# Reshaping a nanobody against a DUF6188 family protein

A tryptophan on one strand of the target, a DUF6188 family protein from Intrasporangium, lies against a phenylalanine of the starting nanobody. From there the site spreads over neighbouring strands and loops. All structures and outcomes here are computed, with no assay behind them.

Target sequence, possibly a single domain: MIPSLSDKVLEIAKLDFALMLWTEDNWQITLAGDAVIRRPDHVAERVDTTAQEDQPPESVRALIGRKITGLSVSDRGDLTLSLDDIVIECPVGVDYESWQLNGPRGEIIVCGPGGRLTEWGPRRD

Starting nanobody: QVQLVESGGGLVQPGGSLRLSCAASGFDFSFYNLGWFRQDPGKEREFVAALIFNGDTTAYADSVKGRFTISRDNAKNTLYLQMNNPKPEDTAVYYCARLVMLLPAASRSRRNYWGQGTQVTVSS

This is the structural model for those sequences.
Amino acid sequence: MIPSLSDKVLEIAKLDFALMLWTEDNWQITLAGDAVIRRPDHVAERVDTTAQEDQPPESVRALIGRKITGLSVSDRGDLTLSLDDIVIECPVGVDYESWQLNGPRGEIIVCGPGGRLTEWGPRRD
Amino acid sequence: QVQLVESGGGLVQPGGSLRLSCAASGFDFSFYNLGWFRQDPGKEREFVAALIFNGDTTAYADSVKGRFTISRDNAKNTLYLQMNNPKPEDTAVYYCARLVMLLPAASRSRRNYWGQGTQVTVSS
């Protein structure tokens, strides 16, 4: 079950062999596929998720402080994350995991090669 | 300069116990998923256990569930694997990992950082 992340605010963004995003309430979104950031009045901006950069590109830094307005996963496993008018896309790959979600109640969803989803959690309280 | 250094491996009797340690440095230990993998010679690395960044969530391979426990000490930047009731099939080199992804396919990617491994041998 894909969680709704609407209204959550991105607090931290890193480029460390994946585009890694954390919300203020401890969700983690990890994009390891061919991620693209689409912003108004910009050419589509490919994120090099094979890179490690202590200071990430401006397109990644611009995500910090933004509110999530939508999260969807296609039948094929492609992830789309919306932050108002910014859209981040992470298509499913064939060789490696493309994205992962981790949540504060122990939610784990991993999109494996070819779009196969593996899920753990949440914890029971 | 992420570093992960495993220790605590060795020879253990079936039904005994052994605790592996992994000293971590060069990153904010509490922000990353951490895990243990193991590898037999000539085989792919196999997932053993993971602990996600939010602290209390663990995942275990079915083959070790109920016998092994993953834990961490953030004050010491140290990850642990408590191995209770080990079996001969648990004999392997055990690797500590800082993980981007939890699934085994990520184990061959530079996306994860790995220690050099520690040998565990369960005597027959």

Numbering runs sequentially along each chain rather than by an antibody scheme. Every change is made in the nanobody and compared with the current lead, the best design so far, which at first is the starting sequence.

## Trial 1: R110L

What happens when leucine replaces Arg110 in CDR3?

Prediction: Binding stays about the same. Arginine rests against target Thr50, while leucine finds no lasting partner, so that contact seems dispensable. The change is not kept.

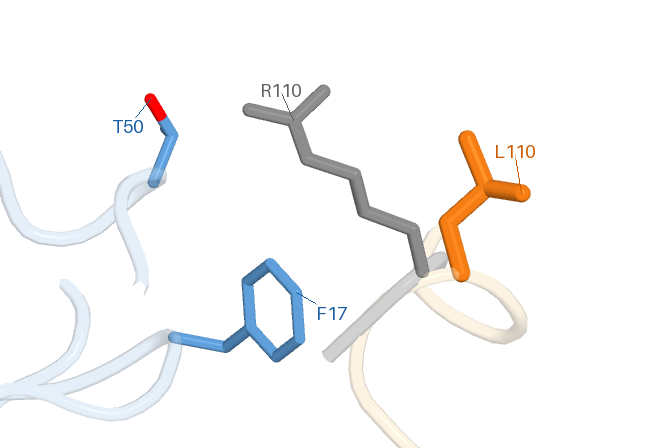
R110L near target Phe17 and Thr50, with the old side chain gray, the new one orange and target residues blue. Here and below, any dashes link polar atoms that lie close in one sampled model; a bond that most other predictions lack is treated as absent in the text.

## Trial 2: L103M

How does flexible methionine compare with Leu103 in CDR3?

Prediction: The two come out level. Leucine touches target Val110, Thr118 and Trp120, whereas methionine reaches only Val110. A new contact between binder Arg110 and target Tyr96 may compensate. Leucine stays.

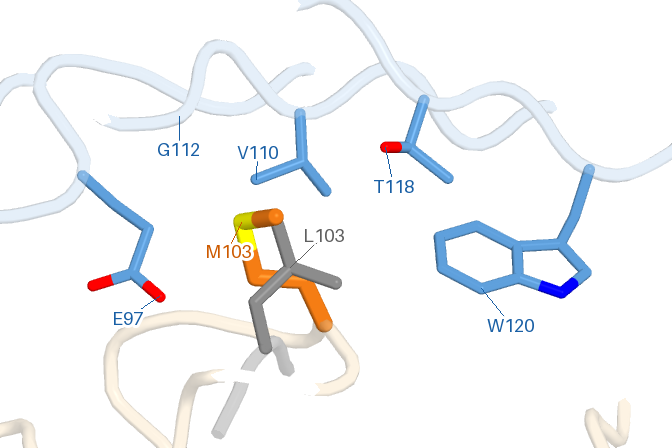
L103M with target Val110, Thr118 and Trp120.

## Trial 3: N33A

What does trimming CDR1's Asn33 to alanine do?

Prediction: The calculation has no real preference. Alanine gives up hydrogen bonds to target Gln28 and Asn102. Such bonds often add little because they replace bonds to water. The current lead stands.

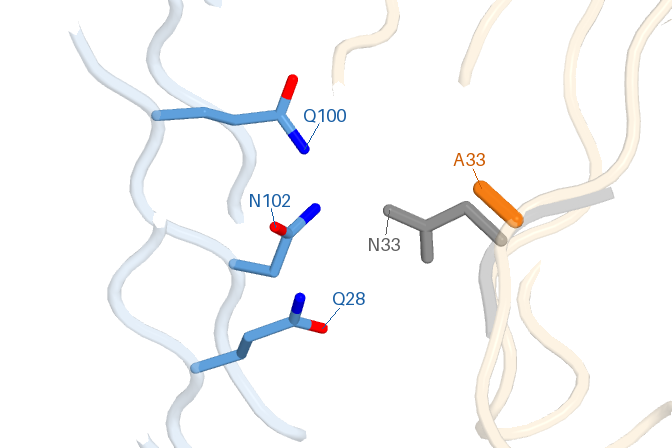
N33A with target Gln28, Gln100 and Asn102.

## Trial 4: R110K

How does lysine, also positive, fare at binder position 110?

Prediction: It makes little difference and is set aside. Like leucine, lysine loses touch with target Thr50. Neither that contact nor the charge appears important.

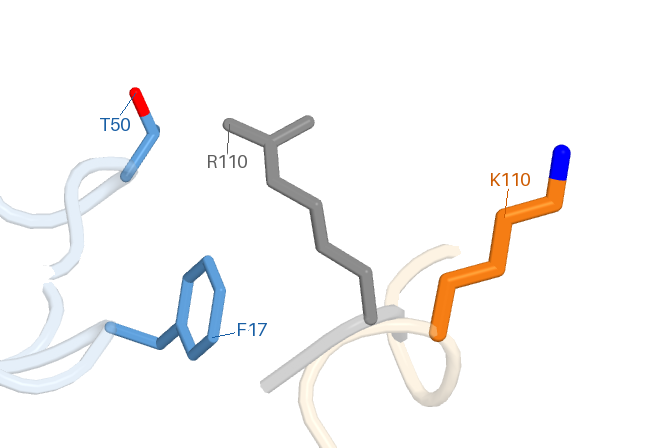
R110K near target Phe17 and Thr50.

## Trial 5: A105H

What follows when CDR3's Ala105 becomes histidine?

Prediction: The designs tie. The backbone hydrogen bond to target Glu97 persists, and the ring adds its own bond to Glu97 and touches target Pro113. The extra contacts bring no evident benefit, so alanine remains.

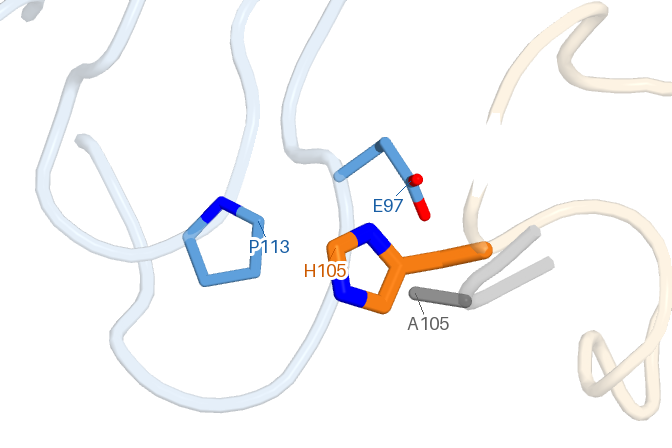
A105H with target Glu97 and Pro113.

## Trial 6: N54R

What is the effect of arginine in place of Asn54 in CDR2?

Prediction: Binding is essentially unchanged. Arginine trades a hydrogen bond to the backbone of target Gly103 for a salt bridge with target Glu11 and a bond to target Asn26. Binder Asn33 also loses its bond to target Asn102. Gains and losses may cancel, and the change is dropped.

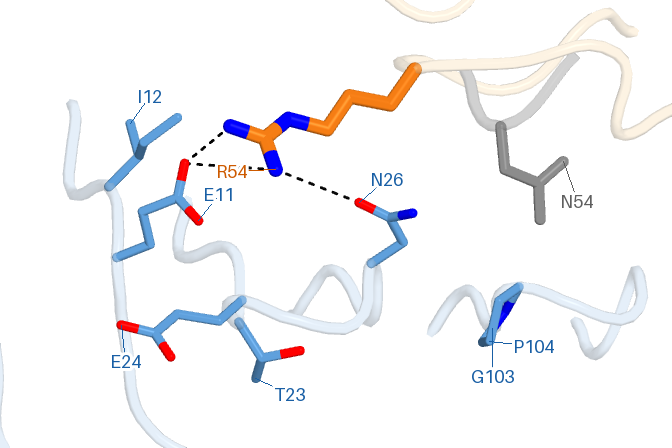
N54R with target Glu11, Asn26 and Gly103.

## Trial 7: R98Y

How does the design respond to tyrosine at CDR3's Arg98?

Prediction: It is expected to bind more weakly. Arginine forms a salt bridge with target Asp16, which neutral tyrosine cannot do. That loss is a plausible cause, but the variant's placement on the target is too uncertain to read its contacts. Arginine stays.

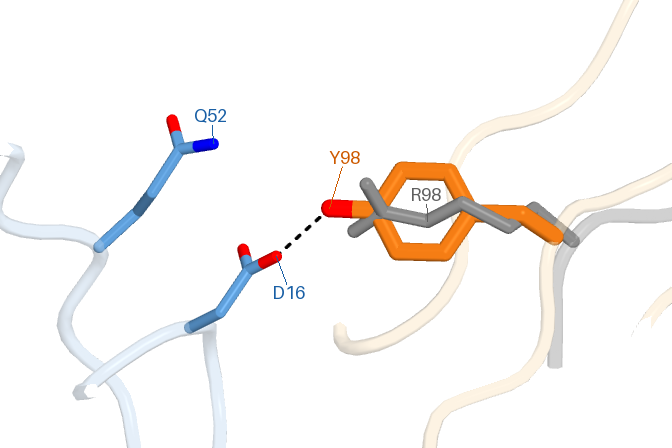
R98Y near target Asp16 and Gln52.

## Trial 8: F31R

What comes of exchanging CDR1's Phe31 for arginine?

Prediction: The variant comes out ahead and becomes the current lead. Phenylalanine lies against target Ile12. Arginine keeps that contact, leans on target Trp22 and forms a salt bridge with target Glu11, while its backbone hydrogen-bonds to Trp22. A long side chain with a charged tip seems to suit this patch, where an acid adjoins nonpolar groups.

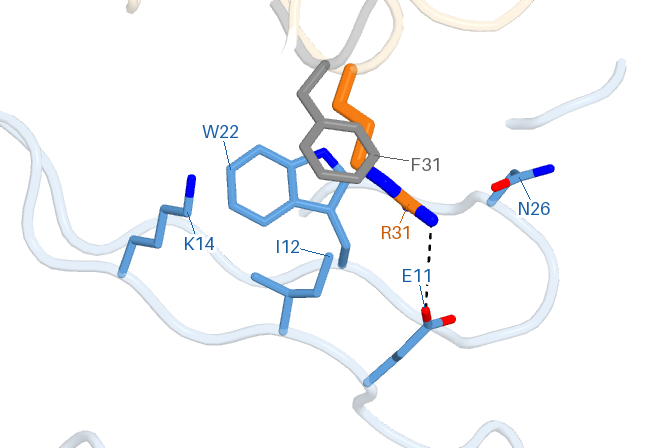
F31R with target Glu11, Ile12 and Trp22.

## Trial 9: V100I

What does the slightly larger isoleucine do at CDR3's Val100?

Prediction: Neither design pulls ahead. The backbone hydrogen bond to target Gln100 remains, and isoleucine now reaches target Met20. The added contact seems too minor to matter, so valine is retained.

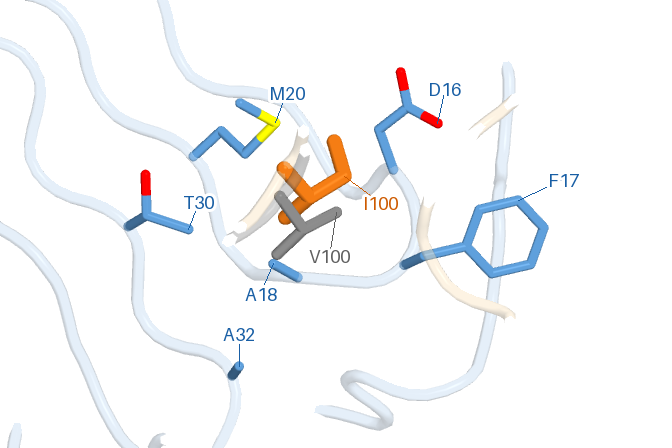
V100I with target Ala18, Met20 and Thr30.

## Trial 10: N33M and R111Q

What happens with methionine at CDR1's Asn33 and glutamine at CDR3's Arg111?

Prediction: The pair is disfavored by the calculation and discarded. Methionine loses asparagine's hydrogen bonds and only grazes target Gln100 and Asn102. Arg111 hydrogen-bonds to the backbone of target Phe17, Ala32 and Thr49, whereas the shorter glutamine merely touches Phe17. Since N33A was tolerated, losing Arg111 is the likelier cause, but neither change is tested alone.

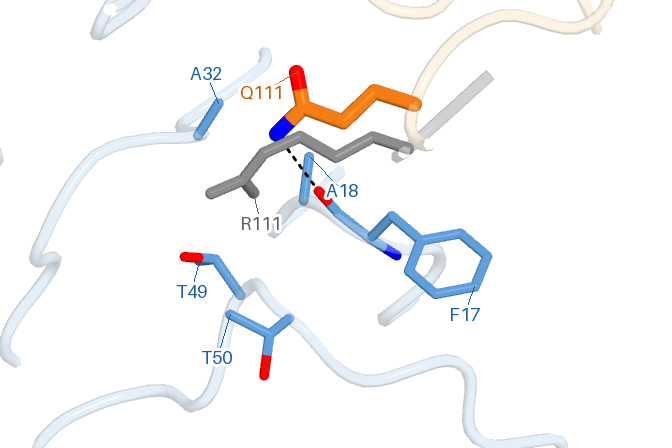
R111Q with target Phe17, Ala32 and Thr49.

## Trial 11: R31K

How does lysine compare with the new Arg31 in CDR1?

Prediction: They perform about equally. Lysine loses target Ile12 but preserves the Glu11 salt bridge and the contacts with Trp22. This suggests that either long, positive side chain serves. Arginine remains in the current lead.

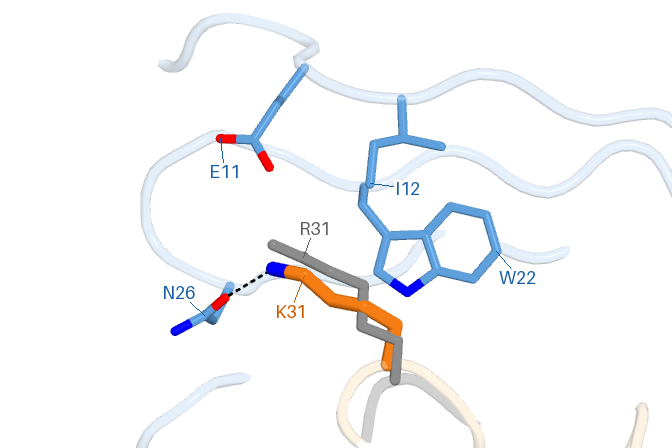
R31K with target Glu11, Ile12 and Trp22.

## Trial 12: R108L

What results from putting leucine at CDR3's Arg108?

Prediction: The design is predicted to bind much more tightly and becomes the current lead. Arginine touches target Tyr96, while leucine fits against both Tyr96 and Glu97. Binder Arg111 also gains a hydrogen bond to Tyr96 and a contact with target Thr50. A compact nonpolar side chain probably sits better by the aromatic ring and lets CDR3 settle against this loop.

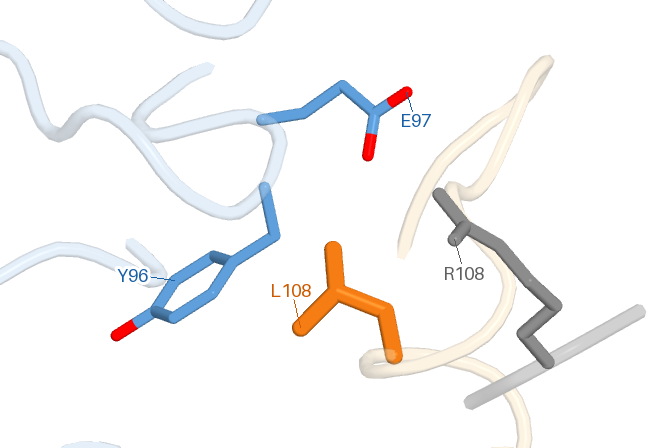
R108L with target Tyr96 and Glu97, the old binder laid onto the new pose.

## Trial 13: L108P

How does proline fare at that same position?

Prediction: It comes out far behind, so leucine stays. Proline still touches target Tyr96 but not Glu97, and binder Arg111 loses both newly gained contacts. Being nonpolar is apparently not enough. Proline's short reach and restricted backbone may spoil the loop's fit.

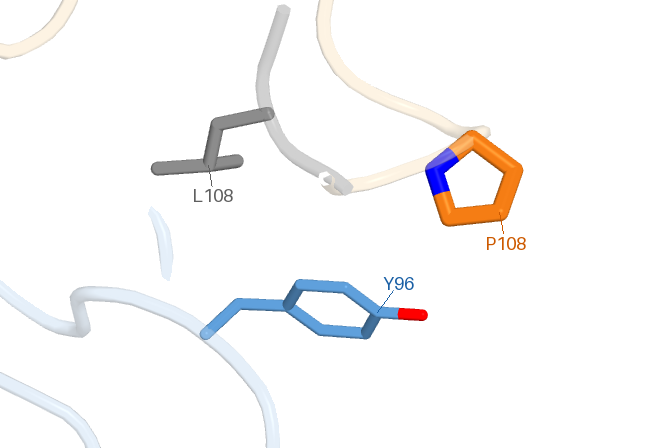
L108P with target Tyr96, the old binder laid onto the new pose.

## Trial 14: R31I and R98V

What if CDR1's Arg31 becomes isoleucine and CDR3's Arg98 becomes valine?

Prediction: Binding is expected to be far weaker, and both arginines are retained. Isoleucine keeps the contacts with target Trp22 but loses Ile12 and the Glu11 salt bridge. Valine loses the bridge to target Asp16 and finds no replacement. The result fits trials 7 and 8, though it cannot be divided between the two changes.

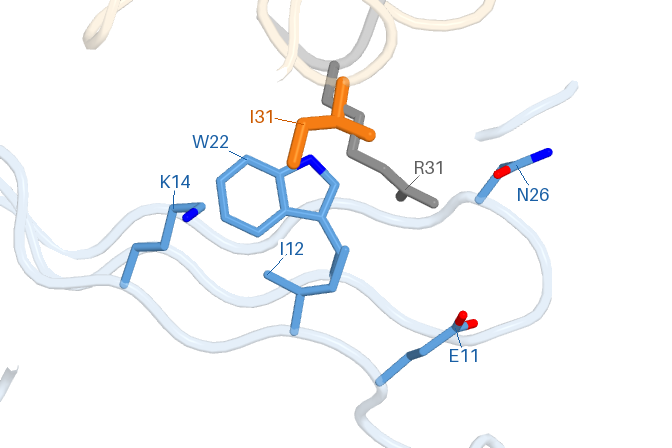
R31I with target Glu11, Ile12 and Trp22.

## Trial 15: L102F

What does an aromatic ring do in place of CDR3's Leu102?

Prediction: The calculation favors phenylalanine, which joins the current lead. Both residues touch target Ile108 and Trp120 and make a backbone hydrogen bond to target Gln100. The unchanged partners do not explain the gain. The broader ring may cover this hydrophobic patch better, and shifts in nearby CDR2 contacts may contribute.

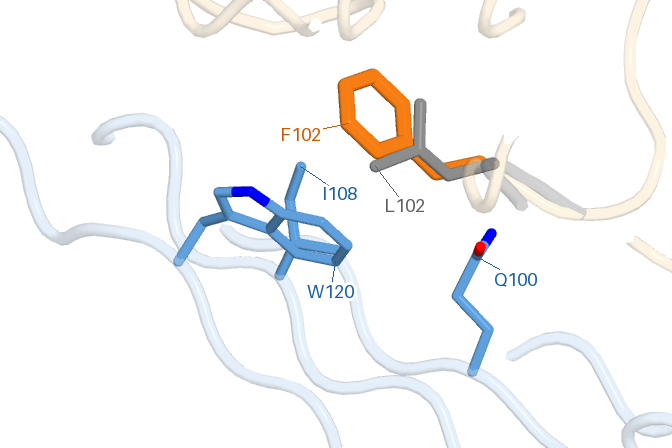
L102F with target Gln100, Ile108 and Trp120.

## Trial 16: D56L and P104S

What happens with leucine at CDR2's Asp56 and serine at CDR3's Pro104?

Prediction: This variant is predicted to bind more tightly, and both changes are carried forward. Aspartate lies against target Arg123, while leucine rests on target Arg105 and Gly106. Proline has no steady partner, and serine only brushes target Glu97. Better packing by leucine or a freer CDR3 backbone could be responsible, and the trial cannot separate them.

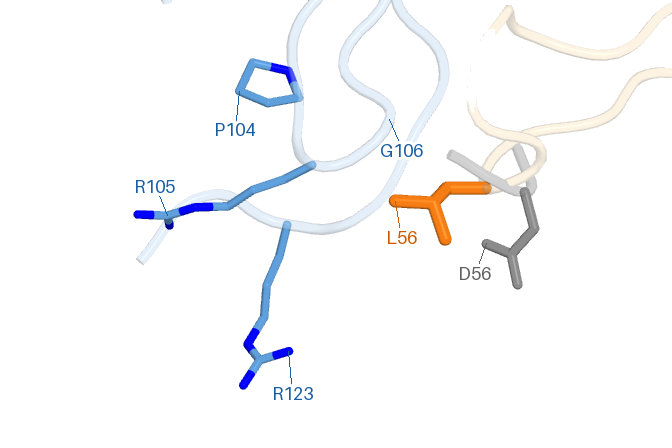
D56L with target Arg105, Gly106 and Arg123.

## Trial 17: N33L

How does leucine compare with the similarly sized Asn33 in CDR1?

Prediction: The outcome is a draw, and asparagine stays. Leucine loses the hydrogen bond to target Asn102 and makes only faint contact with it and target Gln100. As with alanine, the bond appears expendable.

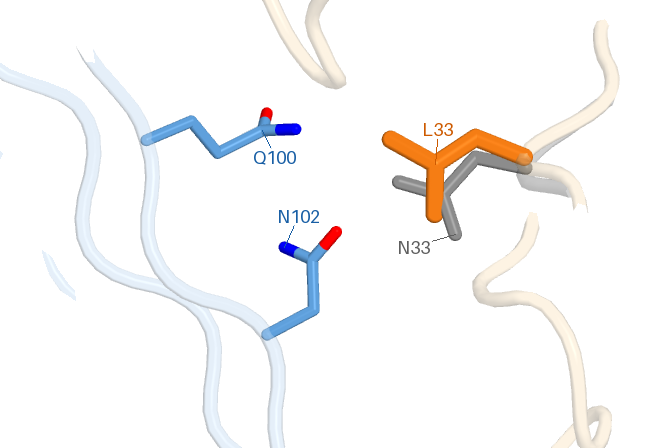
N33L with target Gln100 and Asn102.

## The resulting design

The best design is that of trial 16, carrying F31R, D56L, L102F, P104S and R108L. It comes out far ahead of the start in the prediction, with a confidently modelled interface.

Final nanobody: QVQLVESGGGLVQPGGSLRLSCAASGFDFSRYNLGWFRQDPGKEREFVAALIFNGLTTAYADSVKGRFTISRDNAKNTLYLQMNNPKPEDTAVYYCARLVMFLSAASLSRRNYWGQGTQVTVSS

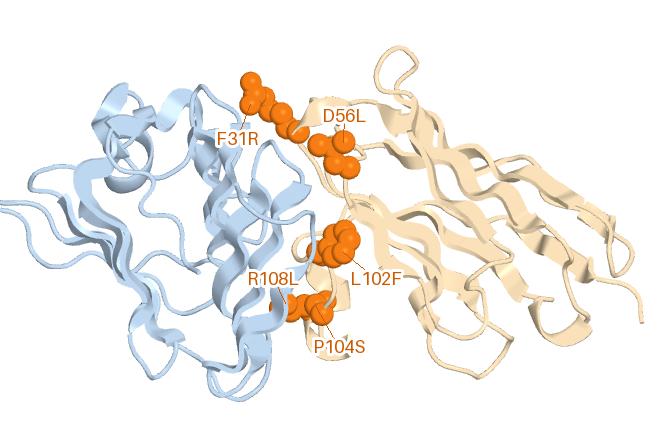
The final complex, with the target pale blue, the binder pale orange and side chains that differ from the start as orange spheres.

## What this target wants from a binder

The predictions favor long, positive side chains facing two of the target's acids: arginine or lysine at binder position 31 for Glu11, beside Trp22, and arginine at 98 for Asp16. They also support keeping binder Arg111, which bonds to the target backbone around Phe17, although it was changed only in a pair.

Elsewhere they favor well-fitted nonpolar groups: leucine at binder position 108 against target Tyr96 and Glu97, and phenylalanine at 102 against target Ile108 and Trp120. Leucine at binder position 56 and serine at 104 are favored as a pair.

Binder positions 33, 54, 100, 103, 105 and 110 accept the single changes tried with no predicted gain, even where contacts are added. The calculations argue against proline at binder position 108, and against replacing the arginines at 31, 98 and 111 with neutral residues.